The starting design was a 125-residue nanobody set against a secreted protein from Cytophagales, or possibly one domain of that protein.

Target sequence: MMHPLVILYVWLLGAVPAPEAAPLPAARDICQLKGSVYVTDNPQEAHFRVYIEEYESSAKLLVYSEENRLFADQPGLWHFTDKPAFANFKIYLAESRAFADFTIAYTDVASFAGCR

Starting nanobody: QVQLVESGGGSVQAGGSLRLSCAASGQPPSLLIRGWFRQAPGKEREGVAALITPSGKTYYADSVKGRFTVSLDNAKNTVYLQMNSLKPEDTALYYCAATRRWSDEPLEESAYHYWGQGTQVTVSA

Structure prediction before any mutation:
Amino acid sequence: MMHPLVILYVWLLGAVPAPEAAPLPAARDICQLKGSVYVTDNPQEAHFRVYIEEYESSAKLLVYSEENRLFADQPGLWHFTDKPAFANFKIYLAESRAFADFTIAYTDVASFAGCR
Amino acid sequence: QVQLVESGGGSVQAGGSLRLSCAASGQPPSLLIRGWFRQAPGKEREGVAALITPSGKTYYADSVKGRFTVSLDNAKNTVYLQMNSLKPEDTALYYCAATRRWSDEPLEESAYHYWGQGTQVTVSA
């Protein structure tokens, strides 16, 4: 008569909650992207494909690179990480605008970060 | 594919200066980190300097801090290593390296996916 208790114990332990990730924005909501970002070499792993523009005036979104993840708390403030489990979203650096979901350029002024 | 070509190597007397260049090609090169490595005869290849494009932040090995400066010319897609106050122990084959991926350890060889062929730097006593 140990099977019923083992089944109950397995049921109680079988639902391990995954770490809660930030909601992925819709394509229109890319202007709200913030937090930790992981850059992947696999486009199928990425939430977004992103093309880096040469000029800020050509980019949809200006990105400020935050060195402390706690300060990446406003749109366009991105903390780059090499740890995919801690990223709020993942990007692939597209080879062309045609493969990209949106375009970015980097800014060294945090107040400029965000969509144009 | 990204292709890296180093130039600017040569021979110089101790105390002298050299500027290495590393041009990147292969459209479009979305490179996040640019690095310089060196390998002296009989030694392991070691990280010398690195530059992260999102912030412009630079990193240096302790042995070269204050003497070497890494910089980037975005228009030419070229990274430079200005080497001042050269010493005989700086003699090595210098490689440029780059990656499209982020790394928290930009002086580690394993962070990089594209490598140049190397340019020789020789410093005479």

All three binding loops reached the target (numbering is sequential along each chain, without an antibody scheme). In CDR1, Ser30 and Leu32 rested on the target's Leu93, and Leu32 also met its Val39. In CDR2, Pro54 lay against the target's Phe80 and Tyr106, while Lys57 formed a salt bridge with its Glu67. From CDR3, Arg100 reached the target's Leu93, Arg101 its Tyr38 and Asp41, and Trp102 and Asp104 its loop from Phe80 to Lys83.

The structures and every effect on binding described here were computed, and none was measured. Each step made one or more swaps in the parent sequence, meaning the best nanobody so far.

## Step 1: Position 102

As a result of swapping tryptophan 102 to glutamine, predicted affinity fell sharply. Trp102 had covered the target's Phe80, Thr81 and Asp82 and hydrogen-bonded to the Phe80 backbone. The variant had no reliable pose. Glutamine can also donate a hydrogen bond, so the missing aromatic surface was the likelier problem.

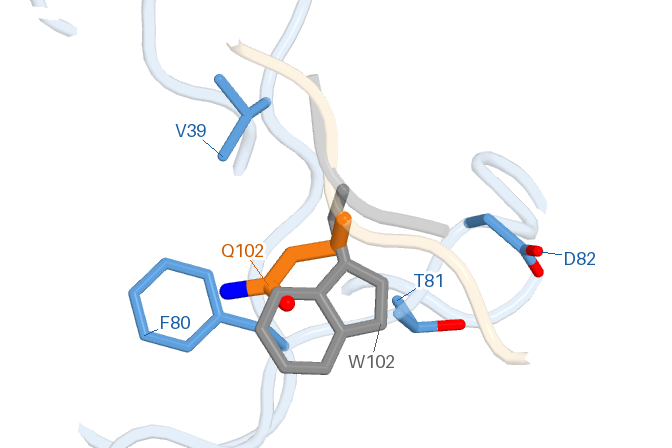
Tryptophan 102 to glutamine near target Val39, Phe80, Thr81 and Asp82, overlaid on the parent's pose, with the old side chain gray, the new one orange and target residues blue. In every panel, a dashed line is a polar contact in that particular model; only those that persist from model to model count as bonds in the text.

## Step 2: Position 32

Changing leucine 32 to tyrosine gave a binder that was likely far looser than the parent. Leu32 had nestled against Val39 and Leu93, hydrophobic strand residues of the target. The tyrosine variant could not be placed with confidence, perhaps because a long, rigid ring with a polar tip fitted that patch poorly.

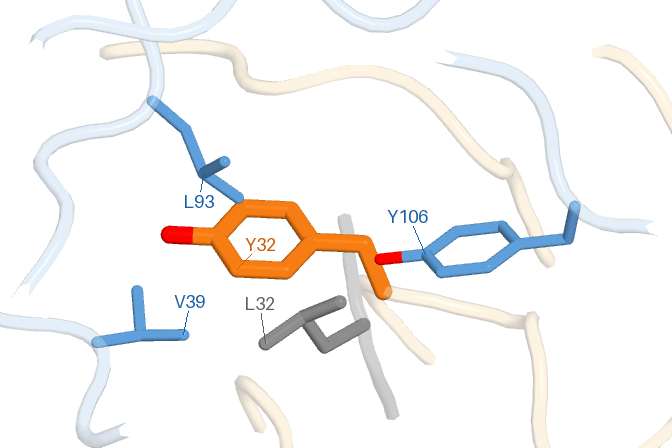
Leucine 32 to tyrosine, with target Val39, Leu93 and Tyr106.

## Step 3: Position 102

The swap of tryptophan 102 to serine was predicted to be strongly affinity-reducing. No dependable pose emerged. Serine is too small to span the target's Phe80 to Asp82 as tryptophan had, which again suggested a need for a broad side chain.

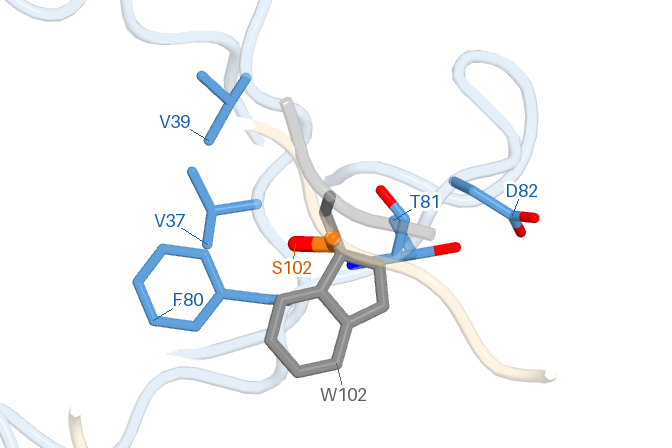
Tryptophan 102 to serine, with target Val37, Val39, Phe80, Thr81 and Asp82.

## Step 4: Position 53

The threonine 53 to serine variant probably bound about as well as the parent, by the computed comparison. Both side chains only grazed the target's Tyr106, so the lost methyl group seemed to contribute little. The parent kept its threonine.

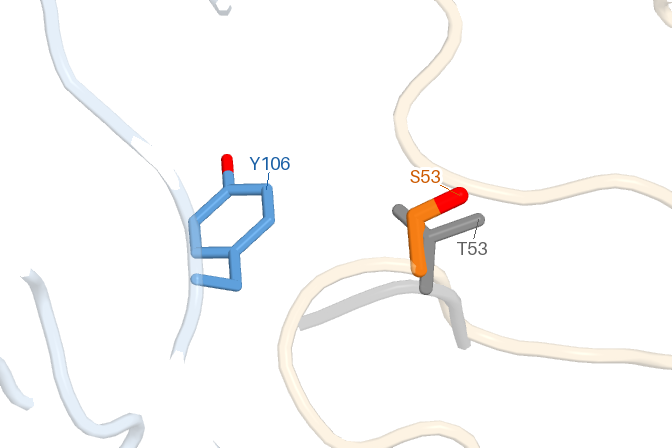
Threonine 53 to serine, beside target Tyr106.

## Step 5: Positions 28, 30 and 100

With proline 28 to leucine, serine 30 to arginine and arginine 100 to leucine, modelled binding suffered badly. Pro28 had made no lasting contact, Ser30 had leaned on the target's Leu93, and Arg100 had hydrogen-bonded to that residue's backbone. Leucine's side chain cannot form such a bond, and arginine at 30 added considerable bulk. With the pose uncertain and the swaps made together, none could be singled out.

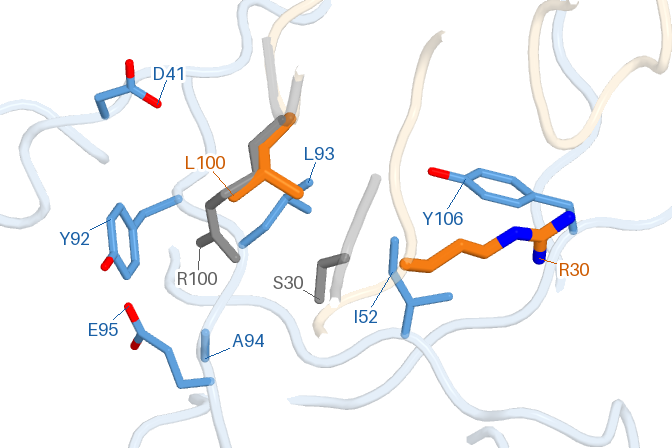
Serine 30 to arginine and arginine 100 to leucine, overlaid on the parent's pose near target Asp41, Ile52, Leu93 and Glu95.

## Step 6: Position 103

After the swap of serine 103 to histidine, predicted affinity decreased. Ser103 had only brushed the target's Asp82, so lost contact hardly explained the result. The variant lacked a convincing pose, and the larger ring may have disturbed the loop between the binder's Trp102 and Asp104.

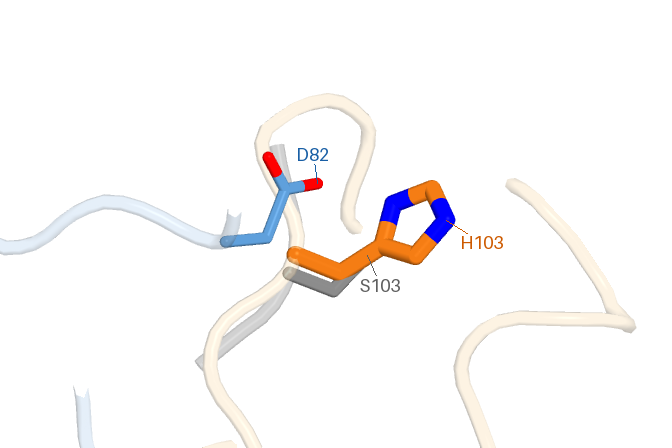
Serine 103 to histidine, beside target Asp82.

## Step 7: Positions 32, 57 and 103

Combining leucine 32 to aspartate, lysine 57 to glutamate and serine 103 to tyrosine left the binder likely much looser than the parent. No trustworthy pose was found. On the parent's geometry, Asp32 would bring charge to the target's hydrophobic Val39 and Leu93, Glu57 would repel its Glu67, and Tyr103 would add bulk near its Asp82. Any of these could have contributed.

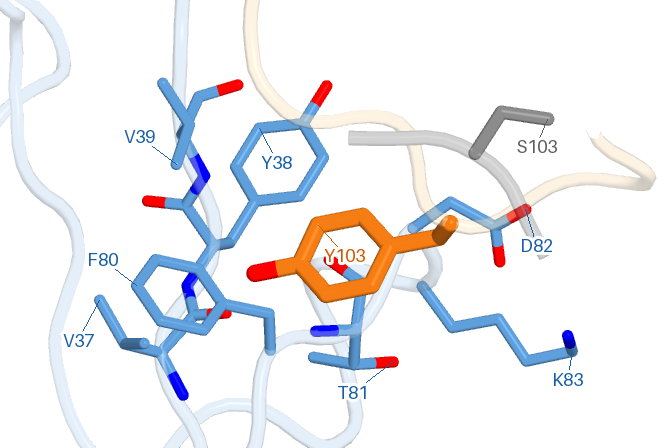
Serine 103 to tyrosine, overlaid on the parent's pose near target Tyr38, Phe80, Asp82 and Lys83.

## Step 8: Positions 28, 53 and 104

Proline 28 to valine, threonine 53 to valine and aspartate 104 to arginine were together predicted to be severely affinity-reducing. Pro28 and Thr53 had little contact to lose. Asp104 had lain against the target's Asp82, with a backbone hydrogen bond, and offset that like-charge approach with a salt bridge to its Lys83. Reversing the charge was thus a plausible cause, but it was not tested alone, and the variant's placement was unresolved.

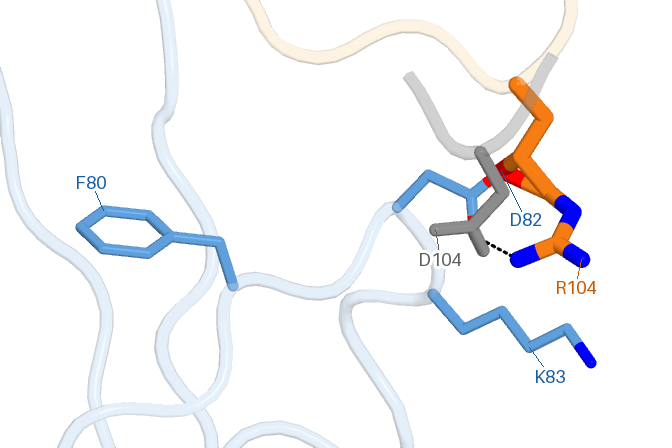
Aspartate 104 to arginine, with target Phe80, Asp82 and Lys83.

## Step 9: Position 30

The serine 30 to glutamate variant was expected to bind the target less well. Serine had sat against the target's Leu93, whereas the variant found no secure pose. A longer, charged side chain may have been hard to accommodate beside that leucine.

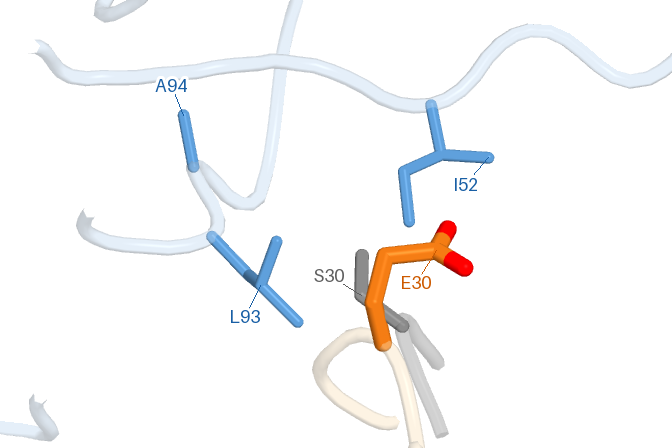
Serine 30 to glutamate, with target Ile52, Leu93 and Ala94.

## Step 10: Position 29

With proline 29 to serine, modelled binding improved greatly. Proline had made no consistent contact, and serine touched the target's Ile52 only lightly, too little to explain the gain. However, the binder's Gln27 now packed against the target's Glu95. Proline restricts backbone shape, so its removal may have let CDR1 settle differently. This variant became the parent sequence.

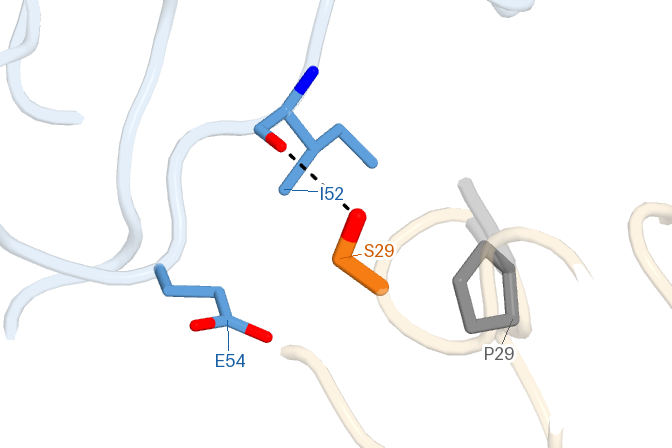
Proline 29 to serine near target Ile52 and Glu54, with the old binder overlaid on the new pose.

## Step 11: Positions 53, 100 and 104

As a result of threonine 53 to methionine, arginine 100 to tyrosine and aspartate 104 to tyrosine, predicted affinity dropped steeply. No reliable pose remained. The swaps enlarged a residue at the edge of the target's Tyr106, removed the arginine bonded to its Leu93 backbone and took away the charge paired with its Lys83. Their separate costs were unknown.

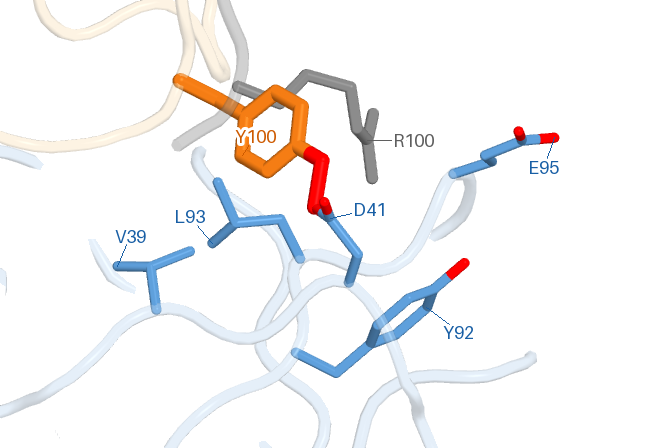
Arginine 100 to tyrosine, with target Val39, Asp41, Tyr92, Leu93 and Glu95.

## Step 12: Positions 30, 100 and 104

Serine 30 to asparagine, arginine 100 to histidine and aspartate 104 to histidine gave a binder predicted to be far looser than the parent. Its position on the target was uncertain. Ser30 had by now only skimmed the target's Leu93. Histidine, shorter than arginine and mostly neutral, would be a poor substitute for either Arg100's reach to that backbone or Asp104's salt bridge, though neither swap was isolated.

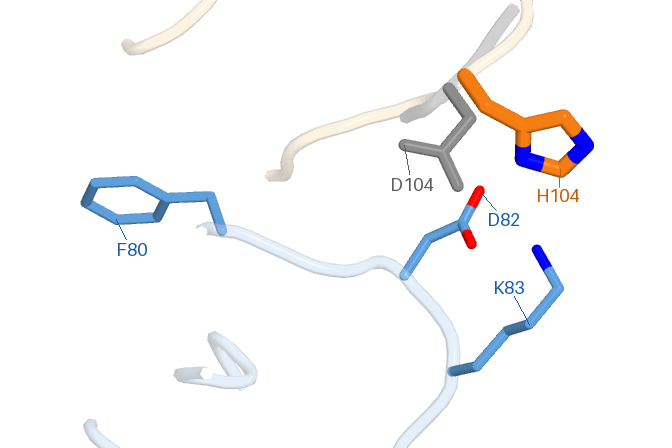
Aspartate 104 to histidine, overlaid on the parent's pose near target Phe80, Asp82 and Lys83.

## Step 13: Position 27

The swap of glutamine 27 to tyrosine was predicted to be affinity-enhancing. Glutamine had packed against the target's Glu95 and hydrogen-bonded to its backbone. Tyrosine spread across the target's Tyr51, Ala94 and Glu95 and bonded to the Ala94 backbone instead. The ring apparently added useful packing while preserving a polar anchor. Tyr27 joined Ser29 in the parent sequence.

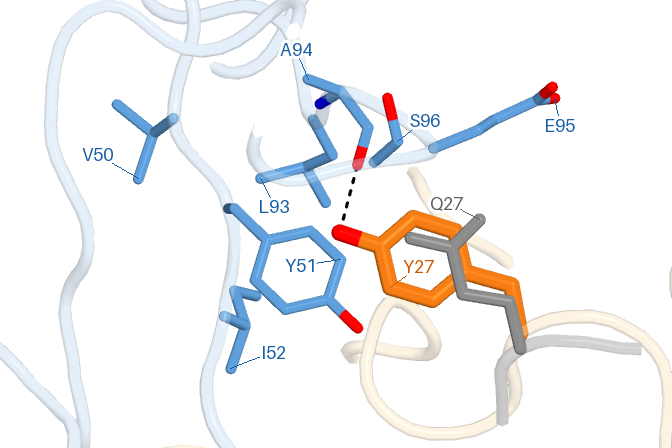
Glutamine 27 to tyrosine, with target Tyr51, Ile52, Ala94 and Glu95.

## Step 14: Positions 99, 101 and 102

The variant with threonine 99 to serine, arginine 101 to lysine and tryptophan 102 to phenylalanine was expected to bind the target better. Neither residue at 99 made steady contact. Lys101 kept the hydrogen bond to the target's Tyr38 but gave up arginine's contacts with Val39 and Asp41, including the salt bridge. Phe102 still covered the target's Phe80 to Asp82 without tryptophan's hydrogen bond, supporting the idea that the ring mattered more.

Elsewhere, the binder's Ser55 gained a hydrogen bond to the target's Glu67. The contacts did not clearly explain the improvement, and no single swap could take credit. All three were carried forward.

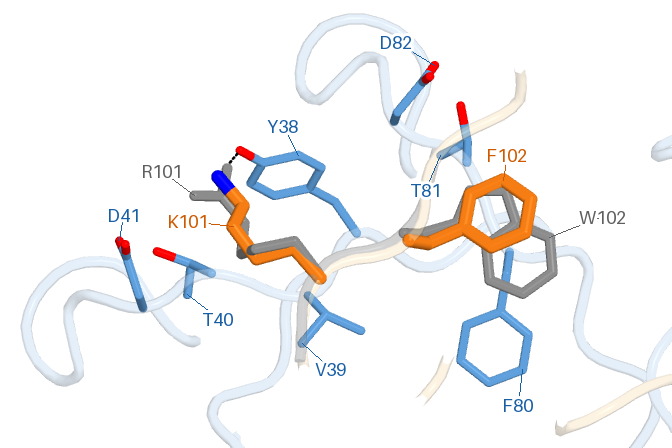
Tryptophan 102 to phenylalanine and arginine 101 to lysine, with target Tyr38, Asp41, Phe80, Thr81 and Asp82.

## Step 15: Position 55

With serine 55 to threonine, modelled binding suffered. Serine's hydrogen bond to the target's Glu67 gave way to packing against its Ser65 and Glu67, and the binder's Leu32 picked up contact with the target's Phe80. The extra methyl group may have turned the hydroxyl away, a loss the added packing apparently did not repay. Ser55 stayed.

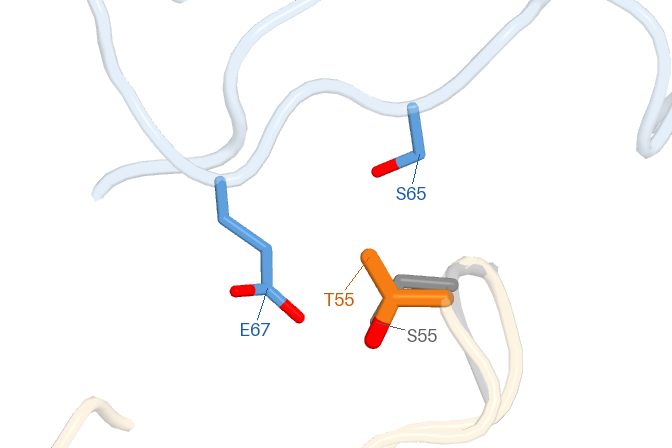
Serine 55 to threonine, with target Ser65 and Glu67.

## Step 16: Positions 27, 32 and 101

After tyrosine 27 to histidine, leucine 32 to methionine and lysine 101 to glutamate, predicted affinity decreased markedly. His27 retained only the target's Glu95, losing tyrosine's packing on Tyr51 and Ala94 and its bonds to the Ile52 and Ala94 backbones. Glu101 lost the bond to the target's Tyr38 and brought negative charge near its Asp41. The binder's Arg100 also lost a salt bridge it had acquired with the target's Glu95.

Met32 kept leucine's contacts and added the target's Phe80, while the binder's Ser30 packed on the target's Leu93. Positions 27 and 101 were therefore the likelier culprits, although the swaps were not separated.

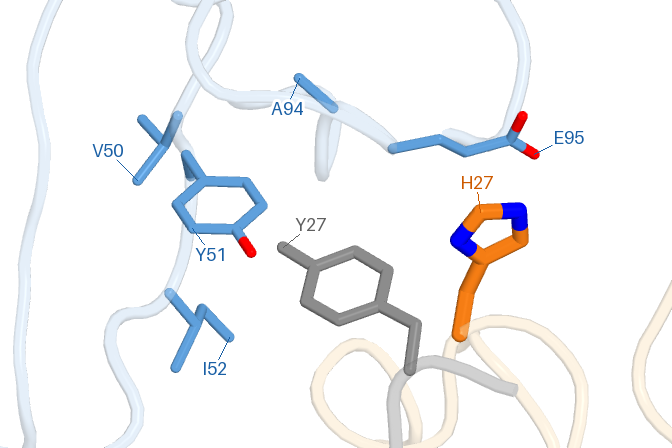
Tyrosine 27 to histidine, with target Val50, Tyr51, Ile52, Ala94 and Glu95.

## The resulting design

The best design came from step 14 and differed from the start by Tyr27, Ser29, Ser99, Lys101 and Phe102. It had a confidently modelled interface and was predicted to bind far better than the starting nanobody.

Final nanobody: QVQLVESGGGSVQAGGSLRLSCAASGYPSSLLIRGWFRQAPGKEREGVAALITPSGKTYYADSVKGRFTVSLDNAKNTVYLQMNSLKPEDTALYYCAASRKFSDEPLEESAYHYWGQGTQVTVSA

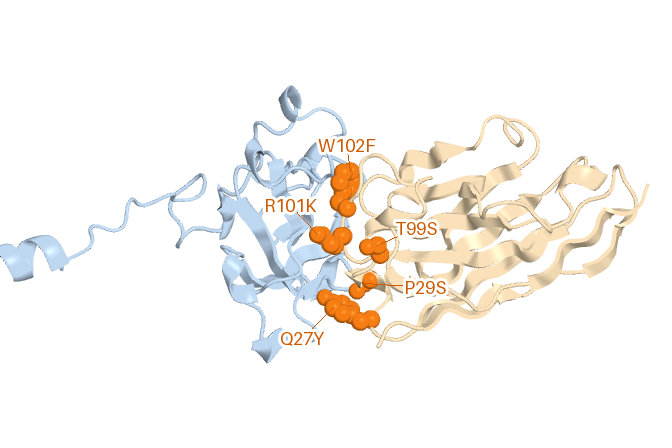
The whole final complex, with the target pale blue, the binder pale orange and the side chains that differ from the start as orange spheres.

In CDR1, the predictions favored tyrosine at 27, covering the target's Tyr51, Ala94 and Glu95, and serine over proline at 29, where it ultimately hydrogen-bonded to the target's Ile52 backbone. Leucine at 32 suited the target's hydrophobic Val39 and Leu93. In CDR2, serine at 55 bonded to the target's Glu67, with Lys57 packed alongside. Pro54, never varied, stayed against the target's Phe80 and Tyr106.

In CDR3, the predictions favored an aromatic ring at 102 over the target's Phe80 to Asp82. The best design also placed Arg100 by the target's Glu95, Lys101 by its Tyr38 and Asp104 by its Lys83, though these positions were changed only in combinations.

The clearest choices to avoid were glutamine or serine at 102, tyrosine at 32, threonine at 55, glutamate at 30 and histidine at 103. More tentatively, the predictions favored keeping 30 and 103 small, and keeping acidic side chains at 57 and 101 away from the target's Glu67 and Asp41.